# Editing an antibody Fv against a HigA antidote protein

The target is a HigA family addiction module antidote protein from Alphaproteobacteria.

Target sequence: MPRTRTHPGEVLREEFMKPLNLSANALALALRVPATRIGDIIRTEKPRAVTADTAIRLARYFGTSPEFWLNLQSAYDLSCTLADRGAAIERDVRPRKEVAA

Starting Fv, with heavy (HC) and light (LC) chains each numbered sequentially: VH: EVQLVESGGGLVQPGGSLRLSCAASGFTISDYAMHWVRQAPGKGLEWVASIYPSLGWIYYADSVKGRFTISADTSKNTAYLQMNSLRAEDTAVYYCARDGPGDAIGYWGQGTLVTVSS VL: DIQMTQSPSSLSASVGDRVTITCRASQSILGNLAWYQQKPGKAPKLLIYSASSLESGVPSRFSGSRSGTDFTLTISSLQPEDFATYYCQQHLLARRTFGQGTKVEIK

Predicted complex (target, then binder):
């Protein structure tokens, strides 16, 4: 049974915001983004994706790399897609055989 | 192959200045975070400064902030550490380093010795 | 800043021994922990990154593991070339921090 990976919004909420007692509104102000963007990213239902723009802002503010956030998002997206469509993709797309070395 | 060659170390009096260079080859310096890490004689490793050239982000250890300046010259593929107001506790081997896999520091130079003594 | 506390500060061991070194972070770094080996007069060498990923060219007798904020470097069967000082380093934040080091000496 495939497992979905942790969304970067959960990591942001649980590992960064909660320990710092940092509200979504306070973070949005610091990042110069709408408060609804942060709320949408950290919510448990249908979390909004972290884009490159948001990843750079988070990295600047918290002192991580932008890739830290983007890699979490990519792992989440890949896990979700494999769970939803992995079997169909495997059936529908054949590996390119006989590729010359 | 990735290579980092530090230069510019030497003996300097307290309050003096010194500029370290780190010549990079085998990669383009603007594509990677670059670091300076020092090690006092018989002591452990201490991170000093980092530069992320493509982003323009720079970070310093509290012990050197305001006295040291990290920079990069893309045209020369070289990173620098300008050290001002040197103190005896700055005596160390200074390593230049580049990020590797997972954002861990992956490549190190051979180090250059800085001795601050009156 | 994130404090990295290594233990032990030194140990003595014989060739063939299983050696473990631990490192504790003062706050969550997730899996962003690297291990370095340093021999006298030489630059550090990356062994493990991201807690458990083995760097290319590093012997399989080296392994890393994580439990919460506690990290372990294990050498399954110590070899003569493994006598060195080992450092952990957190790589979550750009403001990197190292453990104080663990010297592994011949018994």
């Amino acid at each position: 049974m495939p497992r979905t990976r942790t969304h970067p919004g959960e990591v942001l909420r649980e590992e960064f915001m909660k320990p710092l007692n940092l509200s979504a509104n306070a973070l949005a102000l610091a990042l110069r983004v709408p408060a609804t963007r942060i709320g949408d990213i950290i919510r448990t239902e249908k979390p909004r994706a972290v884009t490159a723009d948001t990843a750079i802002r988070l990295a600047r503010y918290f002192g991580t790399s932008p890739e830290f956030w983007l890699n979490l998002q990519s792992a989440y997206d890949l896990s979700c897609t494999l769970a939803d469509r992995g079997a169909a993709i495997e059936r529908d797309v054949r590996p390119r055989k006989e590729v010359a070395a | 192959e990735v290579q980092l060659v530090e230069s510019g170390g030497g003996l300097v009096q307290p309050g003096g200045s010194l500029r370290l260079s780190c010549a990079a080859s085998g990669f383009t310096i603007s594509d990677y975070a670059m670091h300076w890490v020092r090690q006092a004689p018989g002591k452990g490793l201490e991170w000093v400064a980092s530069i992320y050239p493509s982003l323009g982000w720079i970070y310093y250890a509290d012990s050197v902030k305001g006295r040291f300046t990290i920079s990069a010259d893309t045209s020369k593929n070289t990173a620098y550490l300008q050290m001002n107001s040197l103190r005896a506790e700055d005596t160390a081997v200074y390593y230049c380093a580049r990020d590797g896999p997972g954002d861990a520091i992956g490549y190190w130079g051979q180090g250059t010795l800085v001795t601050v003594s009156s | 800043d994130i404090q990295m506390t290594q233990s032990p500060s030194s140990l003595s061991a014989s060739v063939g021994d299983r050696v473990t070194i631990t490192c504790r972070a003062s706050q969550s770094i997730l899996g962003n922990l690297a291990w370095y080996q340093q021999k006298p007069g030489k630059a550090p060498k990356l062994l493990i990154y991201s807690a458990s990923s083995l760097e290319s060219g590093v012997p399989s007798r080296f392994s890393g593991s994580r439990s919460g904020t506690d990290f372990t470097l294990t050498i399954s069967s110590l070899q003569p070339e493994d006598f060195a000082t080992y450092y952990c380093q957190q790589h979550l934040l750009a403001r990197r921090t190292f453990g104080q080091g663990t010297k592994v000496e011949i018994k």

All structures and outcomes here are computed predictions about the binding interface, not measurements.

## Design 1: LC L93I

Here LC L93I is examined. Predicted binding is essentially unaffected by it. In CDR-L3, leucine only grazes target F62, G63 and T64, while its isomer isoleucine settles against G63. Glycine offers little surface to bury, which may be why the closer fit adds nothing. The starting design remains the incumbent.

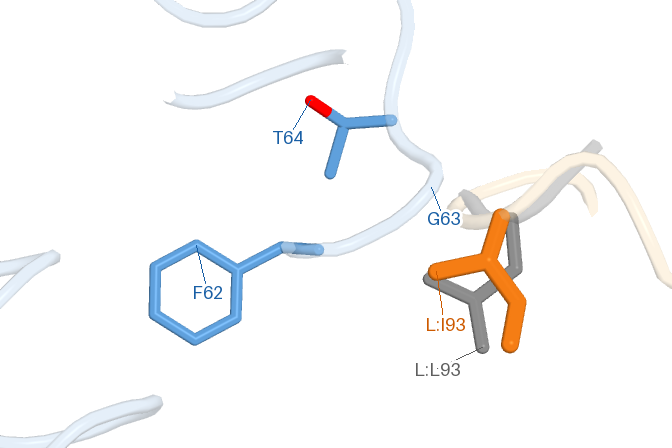
LC L93I beside target F62, G63 and T64, with the old side chain gray, the new one orange and target residues blue. The close-ups each come from a single predicted structure, whose polar contacts are dashed; the text counts only contacts that most of the models share.

## Design 2: LC N32Q

For LC N32Q, the predicted binding outlook is positive. This CDR-L1 asparagine hardly reaches target F68. Glutamine keeps the amide but is a methylene longer, and it rests against the ring, which plausibly explains the gain. Nearby, LC L30 picks up target F16, while LC S28 loses its hydrogen bond to target E15. This design becomes the incumbent.

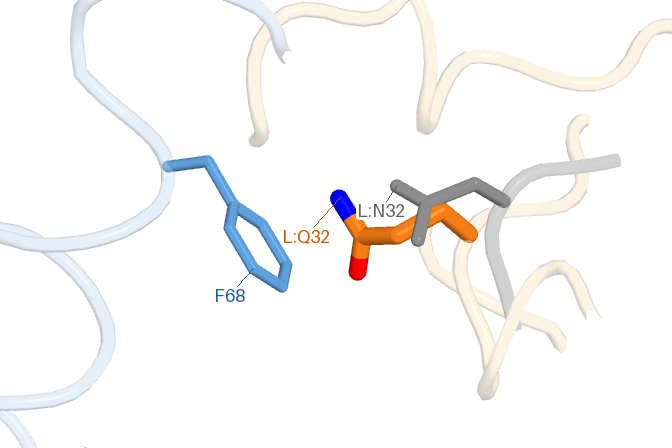
LC N32Q with target F68.

## Design 3: LC R96F

LC R96F: a far worse binder in the prediction. The CDR-L3 arginine makes only glancing contact with target S65, and the phenylalanine variant cannot be placed reliably on the target. The contacts do not explain so large a loss, though arginine might support the binder's own loops. The edit is dropped.

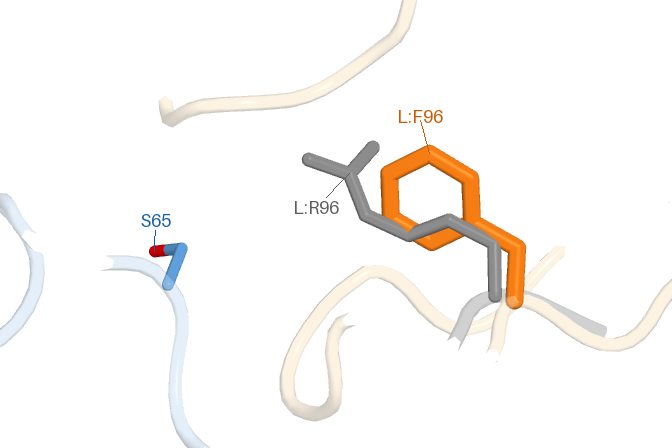
LC R96F overlaid on the incumbent's pose, near target S65.

## Design 4: LC L30F

Here LC L30F is examined. Predicted binding is diminished by it. The CDR-L1 leucine lies against target helix residues E15, F16 and F68. Phenylalanine keeps these and adds target V11, while LC L93 gains contact with target T64. Touching more need not mean fitting better: the rigid ring may be too bulky here. The incumbent stays.

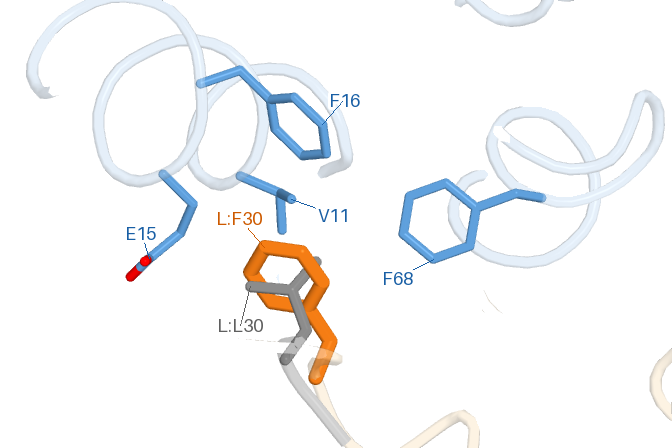
LC L30F among target V11, E15, F16 and F68.

## Design 5: HC Y52R + LC A94T

For HC Y52R + LC A94T, the computed binding outlook is positive. In CDR-H2, tyrosine's contact with target P66 gives way to a salt bridge between arginine and target E67. In CDR-L3, threonine keeps alanine's backbone hydrogen bond with target G63, and its hydroxyl also bonds to that glycine's backbone. Elsewhere, LC S28 regains target E15, while HC L55 loosens from target P66 and LC L30 from target F16.

Both edits give a polar target group a suitable partner, so either could account for the gain. Both join LC N32Q in the new incumbent.

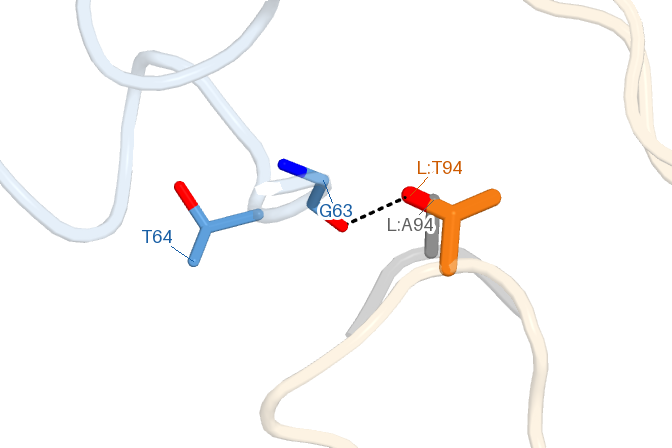
LC A94T beside target G63 and T64.

## Design 6: HC L55I + LC Q32M

HC L55I + LC Q32M: a worse binder, as modelled. The CDR-H2 leucine brushes target P66, whereas isoleucine finds no lasting contact. At LC 32, methionine meets target F68 as glutamine does, but lacks the amide. These small contact changes do not reveal which edit is costly. Neither is kept.

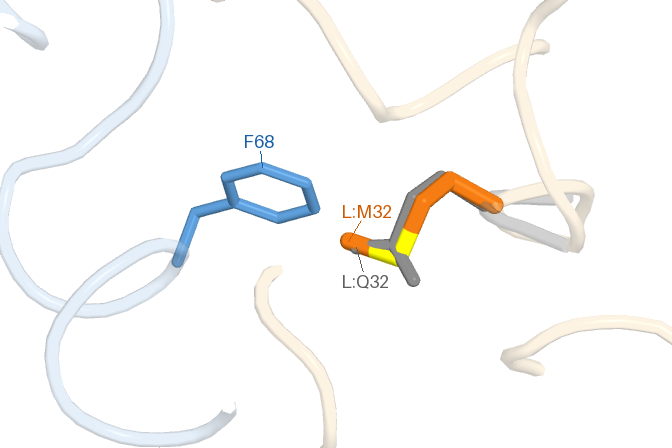
LC Q32M with target F68.

## Design 7: HC D103E + LC L92R

Here HC D103E + LC L92R is examined. Predicted binding is greatly diminished by the pair. In CDR-H3, glutamate behaves like aspartate, hydrogen bonding to target S65 while sitting near the similarly negative target E67. In CDR-L3, leucine covers target F16, T64 and F68, but arginine retains only F16. Putting a charge on this largely nonpolar patch is a plausible cause, although neither edit is isolated. The incumbent stays.

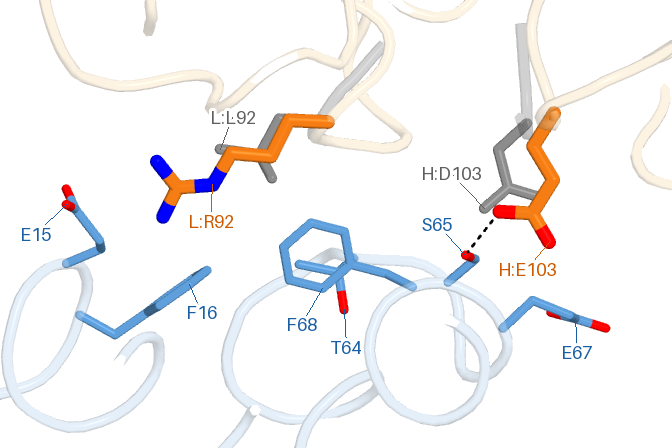
LC L92R and HC D103E with target E15, F16, T64, S65, E67 and F68.

## Design 8: HC D103T + LC T94L

For HC D103T + LC T94L, the predicted binding outlook is about neutral. Threonine at HC 103 removes the negative charge near target E67 but gives up the hydrogen bond to target S65. Leucine at LC 94 keeps the backbone bond with target G63 and trades the hydroxyl's bond for contact with target T64 and S65. HC L55 regains target P66 and LC L30 regains target F16, while LC S28 releases target E15. Gains and losses may cancel, and neither edit is kept.

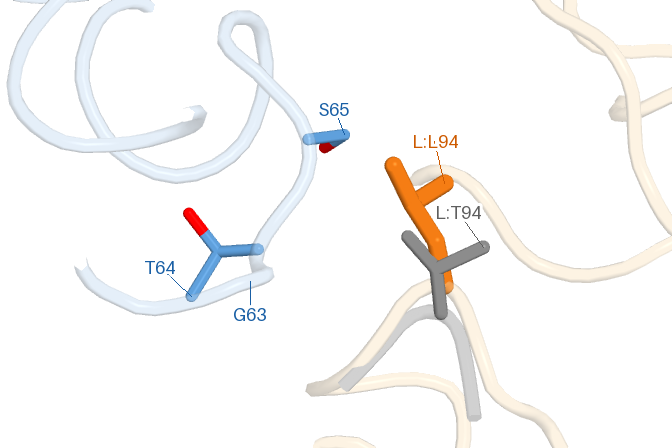
LC T94L beside target G63, T64 and S65.

## Design 9: LC L30Q + LC L93P

LC L30Q + LC L93P: a far worse binder in the prediction. The original LC L30 leans on target E15 and F68, and LC L93 skims target F62 to T64. The variant has no dependable bound arrangement, so its contacts are unknown. Glutamine may weaken nonpolar packing, proline may distort CDR-L3, or both. The pair is dropped.

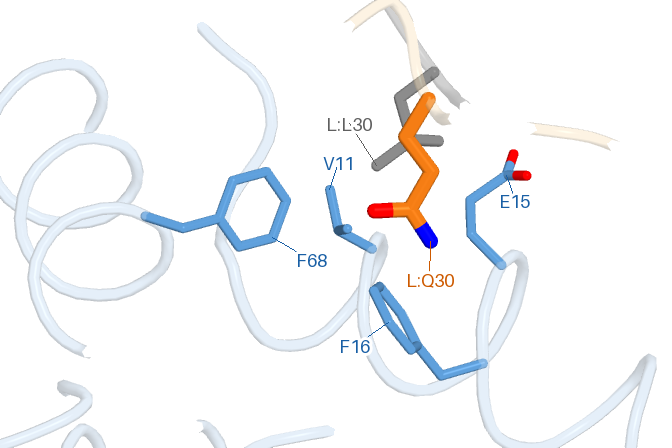
LC L30Q overlaid on the incumbent's pose, with target V11, E15, F16 and F68.

## Design 10: HC D103G

Here HC D103G is examined. Predicted binding is about the same. Glycine makes no persistent target contact, so the hydrogen bond to target S65 disappears along with the like charge near target E67. LC L30 also regains target F16. Aspartate's bond may be worth roughly what its repulsion costs. The incumbent stays.

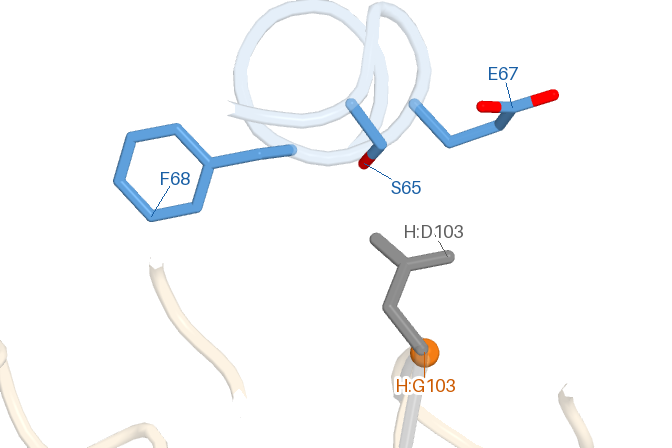
HC D103G near target S65, E67 and F68.

## Design 11: LC L93R

For LC L93R, the computed binding outlook is about neutral. Where leucine only skims target F62 to T64, arginine reaches target F16 and hydrogen bonds to the backbone of F62. The cost of ordering a long, charged side chain and stripping its water may offset these contacts. The edit is not kept.

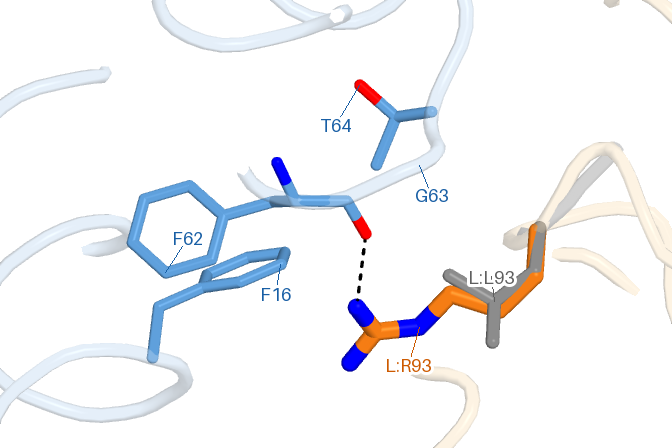
LC L93R with target F16, F62, G63 and T64.

## Design 12: LC L92V

LC L92V: a worse binder, as modelled. Valine still meets target F68 but loses leucine's contacts with target F16 and T64. Since both side chains are nonpolar, this single edit suggests that reach matters here. The incumbent keeps its leucine.

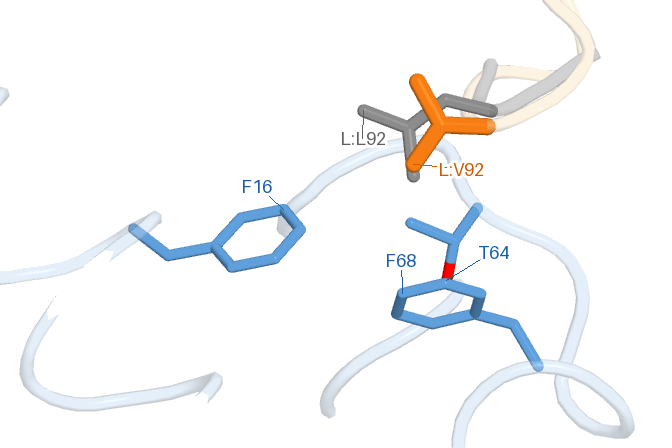
LC L92V with target F16, T64 and F68.

## Design 13: HC R52Y + LC L30G

Here HC R52Y + LC L30G is examined. Predicted binding is greatly diminished by the pair. The restored tyrosine cannot form the salt bridge to target E67 and only grazes target T64 and S65. Glycine gives up leucine's hold on target E15 and F68. Both losses probably contribute, in unknown shares, and neither edit is kept.

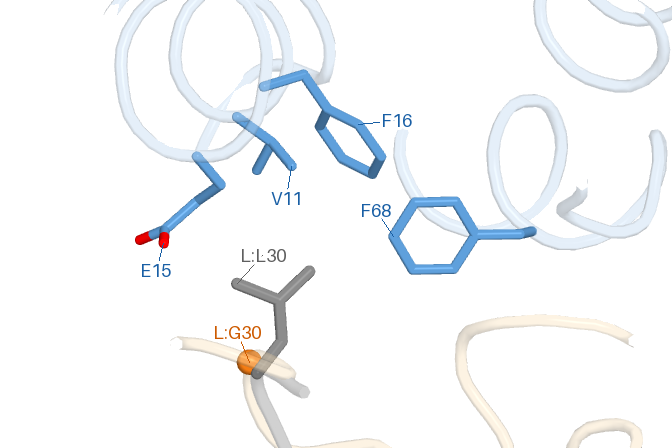
LC L30G near target V11, E15, F16 and F68.

## Design 14: LC L93I + LC T94I

For LC L93I + LC T94I, the predicted binding outlook is negative. LC I93 again rests against target G63. LC I94 keeps the backbone bond with that glycine but lacks threonine's hydroxyl bond. Because LC L93I is neutral in the starting design, suspicion falls on the missing hydroxyl. Leucine lacks it too in design 8, but gains packing that isoleucine does not. The incumbent stays.

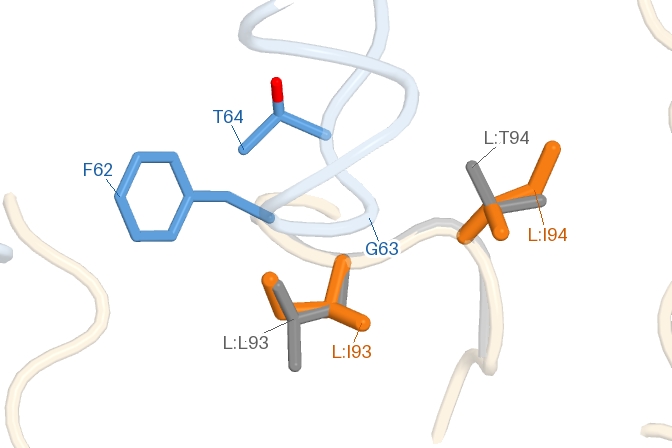
LC L93I and LC T94I beside target F62, G63 and T64.

## Design 15: HC L55R + LC L93I

HC L55R + LC L93I: a far worse binder in the prediction. Arginine loses leucine's light touch on target P66 and finds no stable partner, while LC I93 meets target G63 as before. The earlier neutrality of LC L93I points toward the arginine, but the contacts do not explain the size of the drop. Neither edit is kept.

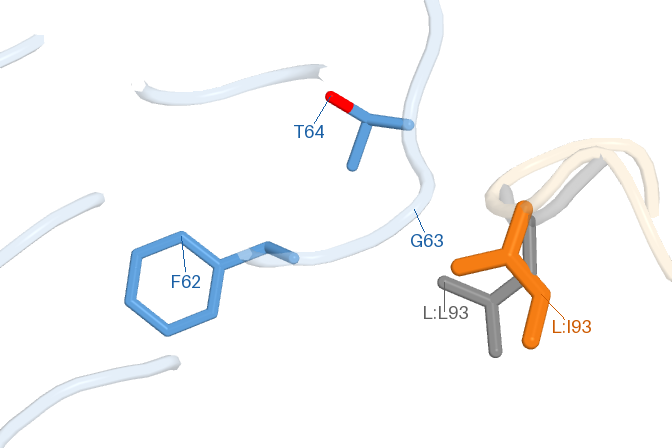
LC L93I beside target F62, G63 and T64.

## The final design: HC Y52R + LC N32Q + LC A94T

Design 5 is the best overall. It is predicted to bind far better than the start, with moderate confidence in its modelled interface.

Final sequence: VH: EVQLVESGGGLVQPGGSLRLSCAASGFTISDYAMHWVRQAPGKGLEWVASIRPSLGWIYYADSVKGRFTISADTSKNTAYLQMNSLRAEDTAVYYCARDGPGDAIGYWGQGTLVTVSS VL: DIQMTQSPSSLSASVGDRVTITCRASQSILGQLAWYQQKPGKAPKLLIYSASSLESGVPSRFSGSRSGTDFTLTISSLQPEDFATYYCQQHLLTRRTFGQGTKVEIK

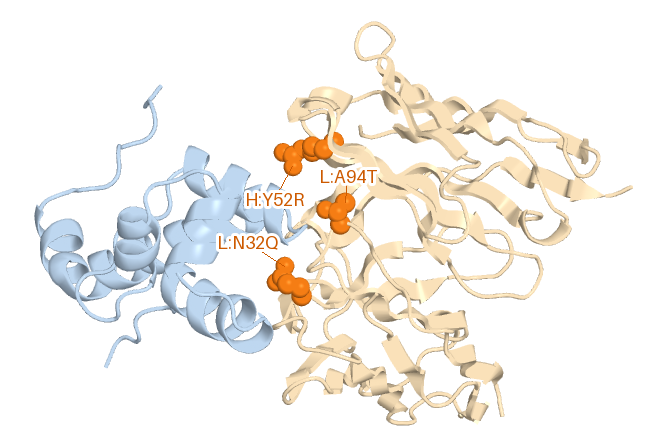
The final complex, with the target pale blue, the binder pale orange and side chains that differ from the start as orange spheres.

## What this target wants from a binder

The predictions favor medium-sized nonpolar side chains over the target's F16 and F68 patch. Leucine does better than phenylalanine at LC 30 and better than valine at LC 92. Alongside them, glutamine at LC 32 has the length to reach target F68. HC W57 covers target I56, A59, R60 and P66, although no edit tests its importance.

The favored polar partners are arginine at HC 52 for target E67 and threonine at LC 94 for the target G63 backbone, whose benefit appears as a pair. The hydrogen bond from LC S28 to target E15 comes and goes. LC 93 tolerates isoleucine or arginine, and HC 103 tolerates glycine, without gain.

The predictions argue against phenylalanine at LC 96, despite that position's slight contact. On the less direct evidence of paired edits, they also disfavor arginine at LC 92 or HC 55, glycine or glutamine at LC 30, proline at LC 93 and isoleucine at LC 94.